# Reading a nanobody interface with a DUF7832 protein

The target was a DUF7832 domain-containing protein from Ruminococcus, possibly just one domain of it. The site combined helical surfaces with neighbouring strand and loop residues, mixing charged and hydrophobic side chains.

Target sequence: MAVDKADWHWDDTEKLYRKTNNVKGELTEEQQEEIWLLASNHIGLFLRWLIDRGFNELIDESDEESCVQVREGKMSGAEYLMHILDGAFCENDIKPNVRDFAVNYYDKQYFNDYGKTCPAKDLCVPCYSFISGDDDYNALRPLIDEAYEEYCREK

Starting nanobody: QVQLQESGGGLVQAGGSLRLSCAASGSNISDYAMGWYRQAPGKEREFVAGILGRGMKFYADSVKGRFTISRDNDTVYLQMNSLKPEDTAVYYCAAVHFLEMTSLEDFDYWGQGTQVTVSS

A model of the two together, with the target as the first chain:
Amino acid sequence: MAVDKADWHWDDTEKLYRKTNNVKGELTEEQQEEIWLLASNHIGLFLRWLIDRGFNELIDESDEESCVQVREGKMSGAEYLMHILDGAFCENDIKPNVRDFAVNYYDKQYFNDYGKTCPAKDLCVPCYSFISGDDDYNALRPLIDEAYEEYCREK
Amino acid sequence: QVQLQESGGGLVQAGGSLRLSCAASGSNISDYAMGWYRQAPGKEREFVAGILGRGMKFYADSVKGRFTISRDNDTVYLQMNSLKPEDTAVYYCAAVHFLEMTSLEDFDYWGQGTQVTVSS
Repeated sequence: MAVDKADWHWDDTEKLYRKTNNVKGELTEEQQEEIWLLASNHIGLFLRWLIDRGFNELIDESDEESCVQVREGKMSGAEYLMHILDGAFCENDIKPNVRDFAVNYYDKQYFNDYGKTCPAKDLCVPCYSFISGDDDYNALRPLIDEAYEEYCREK
Repeated sequence: QVQLQESGGGLVQAGGSLRLSCAASGSNISDYAMGWYRQAPGKEREFVAGILGRGMKFYADSVKGRFTISRDNDTVYLQMNSLKPEDTAVYYCAAVHFLEMTSLEDFDYWGQGTQVTVSS
């Protein structure tokens, strides 16, 4: 079962991208790639947290090299989503013992925490308007860690 | 033009549950972020929950864990569990075009409100 997918966000992201960049007509391949990454940025930061904690599930052991690149900040979580997971973040991408926390937190709290770390912290819409770097992730990570630790105390 | 109609309010005892609905109509309603606000007597209107895009969900701290926002096409829902007397208020549905949204507090369209009363 999908938790989230990049293509669920494409239409809104494309509309914002076109407005922001005054783009009309056909999108270039580079513009399409950028829109996909913008659409999946919020998914990618959560995936990076899962990967950093070793809470992600690997279907293929060859994907471990990509996970190392994500942990080192050489590949973004959004790039991992698009290139390794084919744009779909599913419950089975999460280790079973973390899955209950991850699905509930993502649904009920993650977007509040994600929003606090956006460059324009007062705006919800910027969630589709920027690509996060290591500084953004490092601001977000402690919030997710705290939520996970609280879940573990209440379990 | 966007038109919003709330329903599902009523009287409930503390610890109970209610489900609010907001039917939205207008051109391109799928392009609108939607949310719920509430106003208790003598207090300022406050944000409760919002839903942006296809599922980015935001909640006020006072309702986190108890309330769930969801959306099915042109209808937005607020499932309210573990209700407290402090949740007593008129609940308003609100909408804003996502391209014009600047904060969770800058909604352009509002419903007429539905009363929720939680007795102790």

Numbering runs sequentially along each chain, not by an antibody scheme. All structures and effects on binding described here came from computation rather than experiment.

Initially, the nanobody's CDR2 lay against target W8, F111 and their neighbours, while CDR3 reached target D12, K15, L16, K19 and C124. In CDR1, D31 formed a salt bridge with target K15. Each variant was made from, and compared with, the baseline: the best design up to that point. Mutations always refer to the nanobody.

## 1. G53→H

G53→H in CDR2 was predicted to impair binding. Glycine had only grazed target D12 and Y128, whereas histidine packed against D12 and hydrogen-bonded to it. However, the pose shifted. Nanobody R54 traded target W8 for a salt bridge with D12, D31 lost its bridge to target K15, and M56 left target H42. Making room for the ring probably cost more than the new bonds returned, and the baseline stayed.

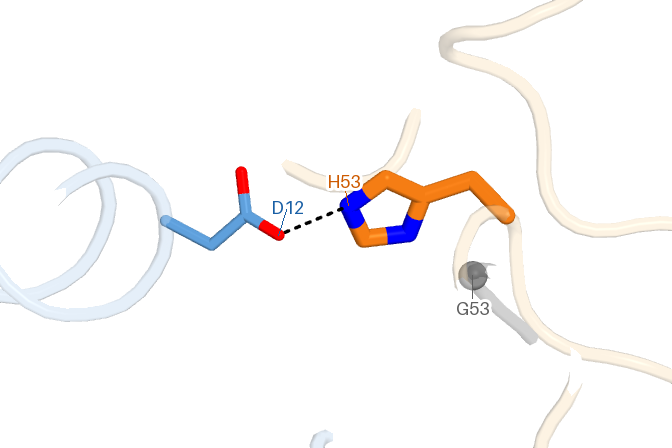
G53→H beside target D12, with the old binder laid onto the new pose; close-ups show old side chains in gray, new ones in orange and target residues in blue. In every panel, a dashed line is a polar contact in that particular model; the text follows the consensus of the predictions, so the two can differ.

## 2. H97→D and M101→V

Together, H97→D and M101→V in CDR3 were predicted to be harmless but no help. Position 97 had no steady target contact before or after. Valine packed on target V125 where methionine had met C124, and nanobody E100 gained a salt bridge with target K19. The rearrangement brought no net advantage, so neither mutation was kept.

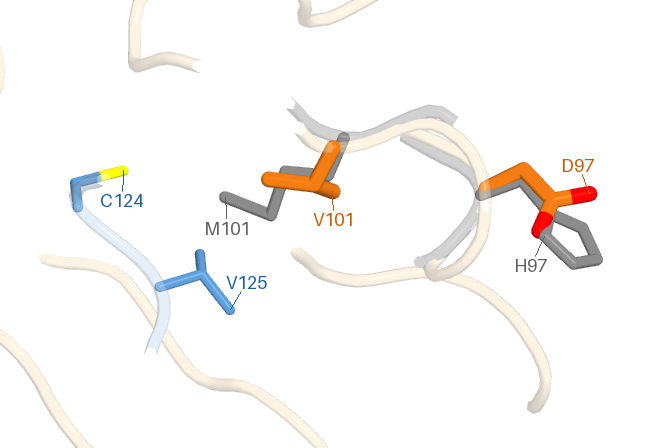
H97→D and M101→V, with target C124 and V125.

## 3. M101→V

Alone, M101→V was expected to leave binding about the same. The shorter side chain gave up target C124 and only brushed V125, while nanobody F58 and L104 picked up target L123. Methionine's contact therefore seemed dispensable, though the baseline did not change.

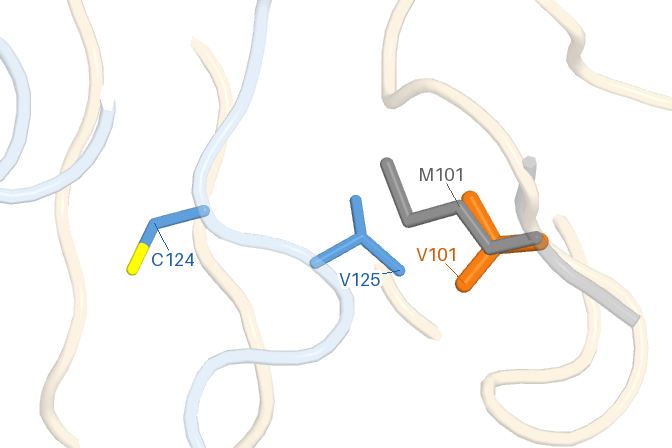
M101→V near target C124 and V125.

## 4. Y59→F and L104→F

The variant with Y59→F in CDR2 and L104→F in CDR3 was expected to be a stronger binder. Without its hydroxyl, residue 59 still packed on target K108 and kept its backbone hydrogen bond to N112. Leucine 104 had scarcely reached target C124, but phenylalanine packed on P126; aromatic rings often sit well against proline. Framework T68 also gained packing on target K108. Either mutation could have supplied the benefit, and both entered the baseline.

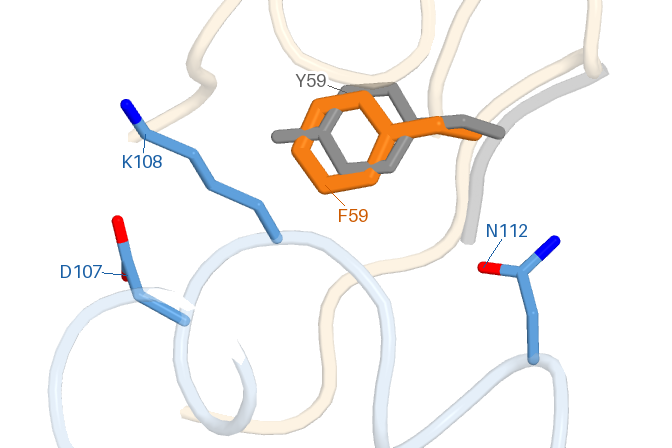
Y59→F with target D107, K108 and N112.

## 5. F59→Y and M101→I

Combining F59→Y with M101→I was predicted to be harmful. Tyrosine retained the contacts with target K108 and N112, while nanobody T68 switched from packing on K108 to hydrogen-bonding with it. Isoleucine packed on target C124, which methionine now only skimmed. These contacts offered no clear explanation. The result fitted a preference for phenylalanine at 59 without isolating it, and the variant was dropped.

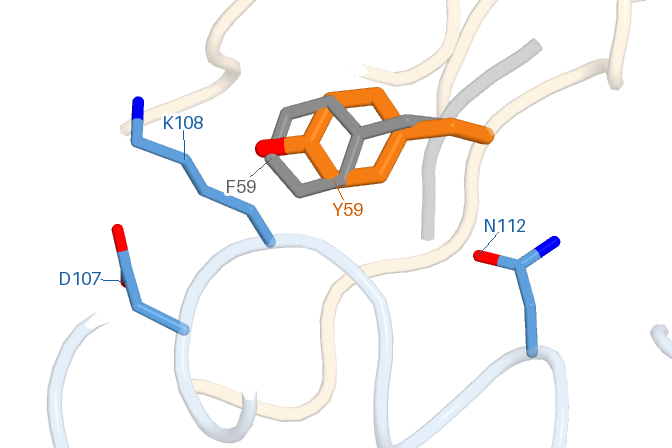
F59→Y beside target D107, K108 and N112.

## 6. F59→I and F98→L

F59→I with F98→L was predicted to impair binding severely. Isoleucine kept the backbone bond to target N112 but lost K108. In CDR3, F98 had spanned target D12, K15 and V125, whereas leucine reached only D12. Flat rings can cover the hydrocarbon stretch of a lysine, and losing that cover in two places plausibly contributed. Both phenylalanines stayed.

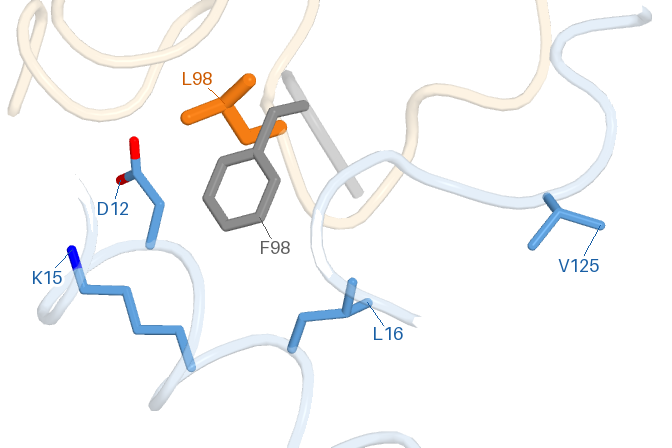
F98→L among target D12, K15, L16 and V125.

## 7. F59→W

With F59→W alone, the nanobody was expected to be a much weaker binder. Tryptophan preserved the contacts with target K108 and N112 and added packing on N112, although nanobody T68 lost its packing on K108. Those changes hardly accounted for so large a drop. Perhaps the bulkier ring fitted poorly, since being aromatic was not enough. F59 was retained.

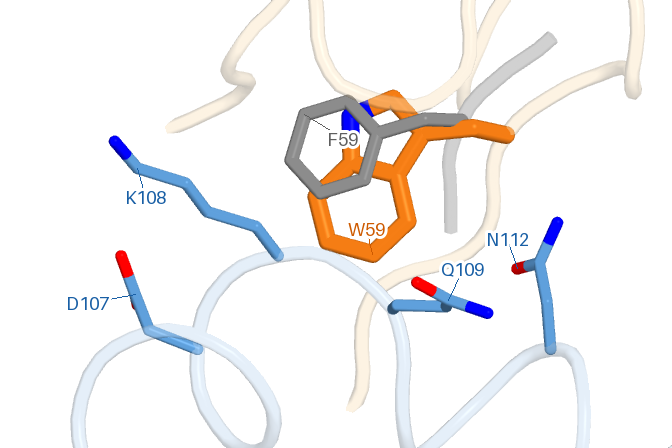
F59→W with target D107, K108, Q109 and N112.

## 8. F58→L and L99→Y

The pair F58→L and L99→Y was predicted to be very harmful. In the baseline, F58 in CDR2 packed on target F111, and L99 in CDR3 on target L16 and K19. The variant could not be placed reliably, so its contacts were unknown. Removing a ring from one patch or crowding the other might have been responsible. Neither mutation was kept.

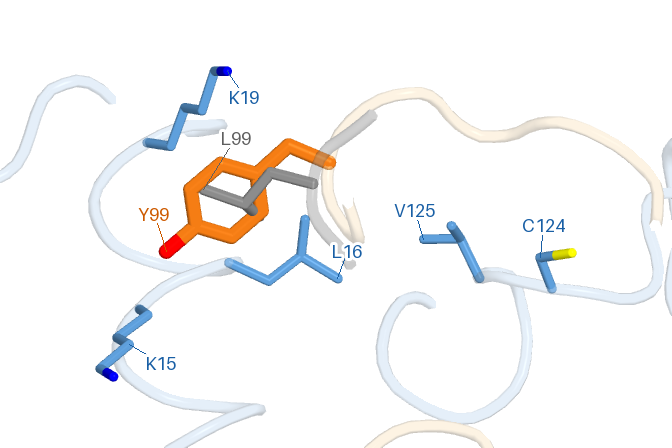
L99→Y with target K15, L16, K19, C124 and V125.

## 9. G53→S and F98→V

A much weaker binder was expected from G53→S plus F98→V. G53 had lain just within reach of target D12, and F98 had covered target D12, K15 and V125. No trustworthy pose emerged. Serine may have crowded the glycine's spot, or valine may have been too short to replace the ring. The baseline stood.

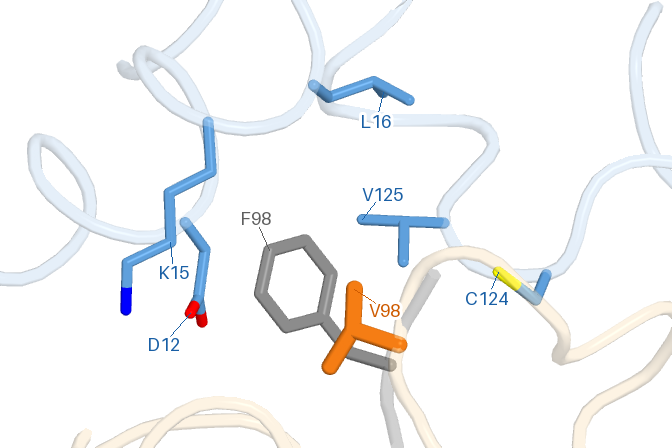
F98→V with target D12, K15, L16, C124 and V125.

## 10. D31→N and F104→N

D31→N and F104→N together were predicted to impair binding sharply. D31 had paired with target K15, despite sitting near the like-charged D12, and F104 had rested on target P126. Neutral, polar asparagine could supply neither the charge nor the hydrophobic face, but the binding mode was too uncertain to show what happened. The variant was discarded.

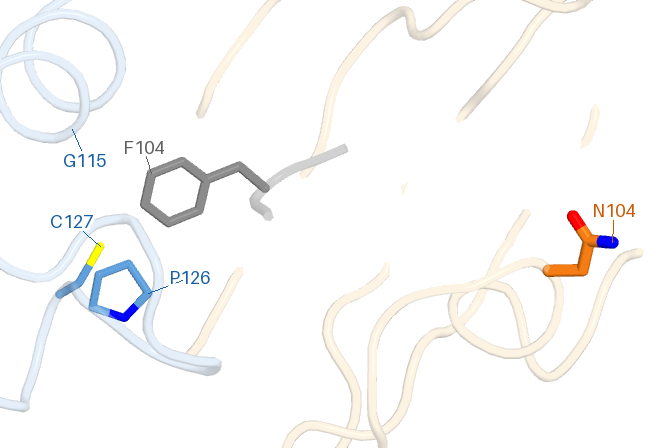
F104→N with target G115, P126 and C127, the variant laid onto the earlier design's pose.

## 11. F98→W and F104→V

Introducing F98→W and F104→V was predicted to be harmful. Tryptophan kept target D12 and V125 but exchanged K15 for L16. Valine lost target P126 and made only glancing contact with C124. Either loss could have mattered, and both phenylalanines remained.

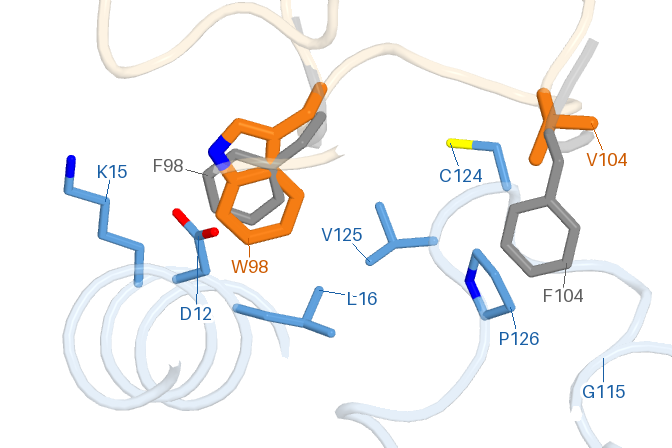
F98→W and F104→V with target D12, K15, L16, G115, C124, V125 and P126.

## 12. G55→K

G55→K in CDR2 was predicted to improve binding. Glycine had made only marginal contact with target F111. Lysine packed on target D4 and Y106 and hydrogen-bonded to the backbone of V3. Its long side chain apparently reached surface that had gone unused, and this variant became the baseline.

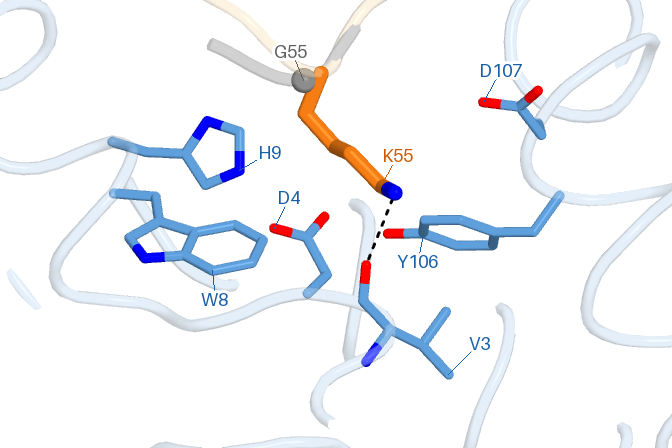
G55→K with target V3, D4, W8, H9, Y106 and D107.

## 13. D108→A

D108→A in CDR3 was predicted to be harmless, with no gain either. Neither side chain touched the target consistently, which probably explained the indifference. Aspartate was retained.

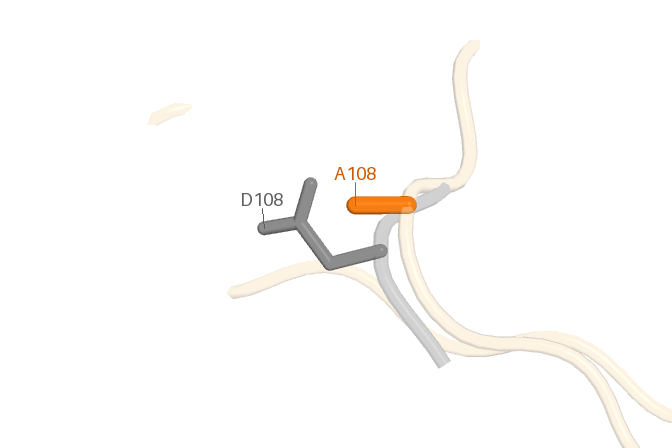
D108→A, with no target residue close enough to be drawn.

## 14. K55→I and M56→P

K55→I with M56→P was expected to give a stronger binder. Isoleucine gave up target V3 and Y106, kept D4, and added W8, H9 and F111, ring-bearing partners suited to a branched hydrocarbon. Proline kept methionine's contacts with target F111 and C127, lost H42 and Y128, and gained H9; it may also have stiffened CDR2. Nanobody L52 picked up target Y128 and E100 bridged to target K19, while R54 left target W8. Both mutations were carried forward, their separate contributions unknown.

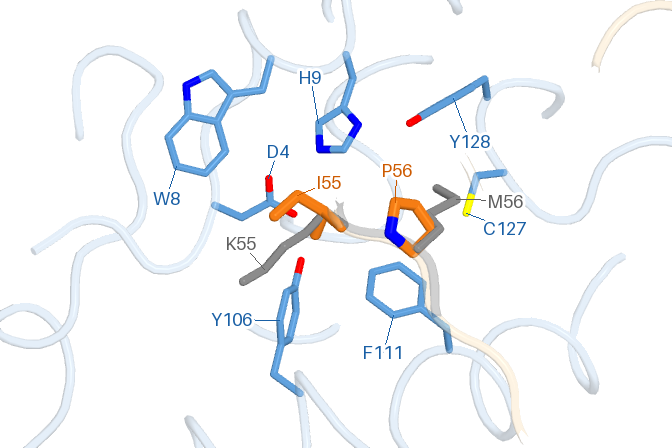
K55→I and M56→P with target D4, W8, H9, Y106, F111, C127 and Y128.

## 15. F59→I and L99→F

Pairing F59→I with L99→F was predicted to be strongly harmful. Isoleucine again lost target K108. Phenylalanine at 99 still packed on target K15, L16 and K19, but the backbone hydrogen bond to K19 disappeared, as did nanobody E100's salt bridge. The ring may have displaced CDR3, though position 59 could also have caused the drop. The baseline was unchanged.

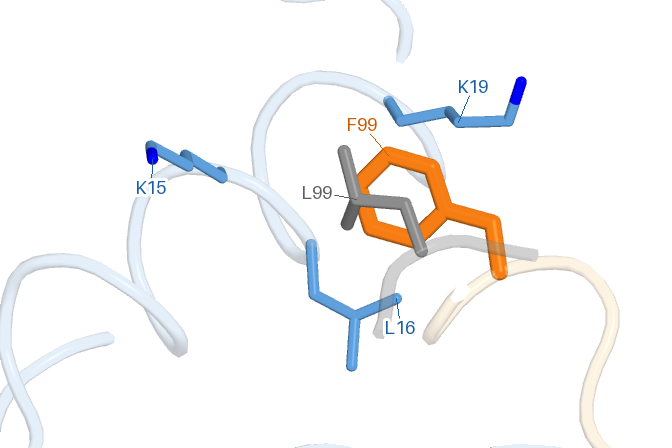
L99→F against target K15, L16 and K19.

## 16. I55→T and F59→L

The variant carrying I55→T and F59→L was expected to be a far weaker binder. Smaller, more polar threonine held target D4 and F111 but lost W8 and H9. Leucine kept the backbone bond to target N112, yet both it and nanobody T68 stopped packing on K108. Thinner packing at either site could explain the result, and neither mutation was kept.

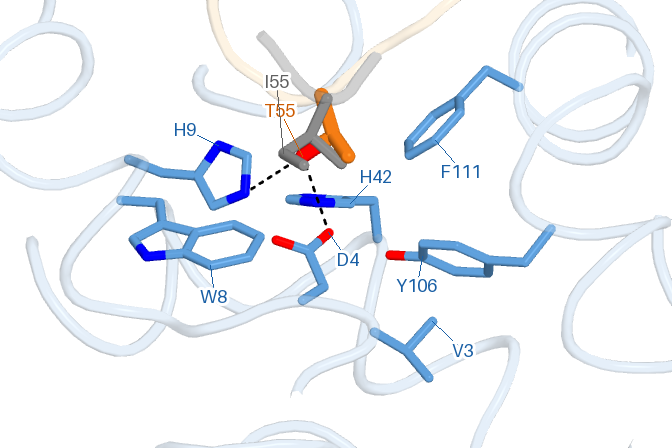
I55→T with target V3, D4, W8, H9, H42, Y106 and F111.

## The best design and what the target favored

Variant 14 was the best overall, carrying G55→I, M56→P, Y59→F and L104→F relative to the start. It had a confidently modelled interface and was expected to be a much stronger binder than the starting nanobody.

Final nanobody: QVQLQESGGGLVQAGGSLRLSCAASGSNISDYAMGWYRQAPGKEREFVAGILGRIPKFFADSVKGRFTISRDNDTVYLQMNSLKPEDTAVYYCAAVHFLEMTSFEDFDYWGQGTQVTVSS

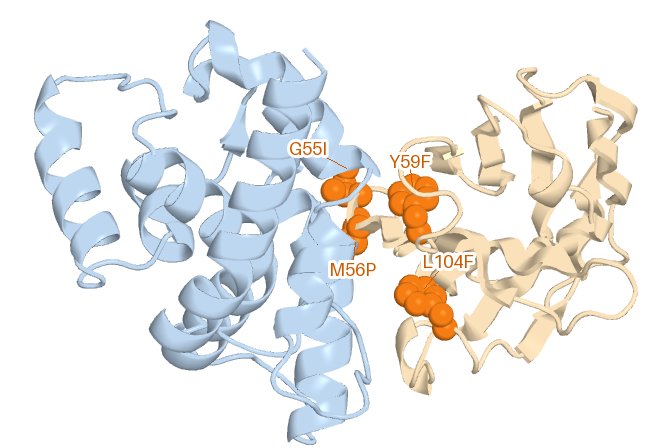
The final complex, with the target in pale blue, the binder in pale orange and side chains that differ from the start as orange spheres.

The predictions favored hydrophobic packing by CDR2: I55 and P56 against the patch of target W8, H9, F111 and C127, L52 on target Y128, and F58 on target F111 and P126. Position 59 did best as phenylalanine, lying on target K108 with its backbone bonded to N112.

In CDR3, they favored F98 across target D12 and K15, and L99 against target L16 and K19. Phenylalanine also did best at 104, although it was not among the final design's contacts. Salt bridges joined nanobody D31, K57 and E100 to target K15, D107 and K19 respectively. Positions 97 and 108 tolerated the changes tried, and 101 accepted valine.

The clearest things to avoid were histidine at 53 and tryptophan at 59, each predicted to be harmful alone. Paired mutations also argued, less directly, against aliphatic residues at 58, 59 or 98, tryptophan at 98, rings at 99, threonine at 55, small side chains at 104 and removing the charge at 31.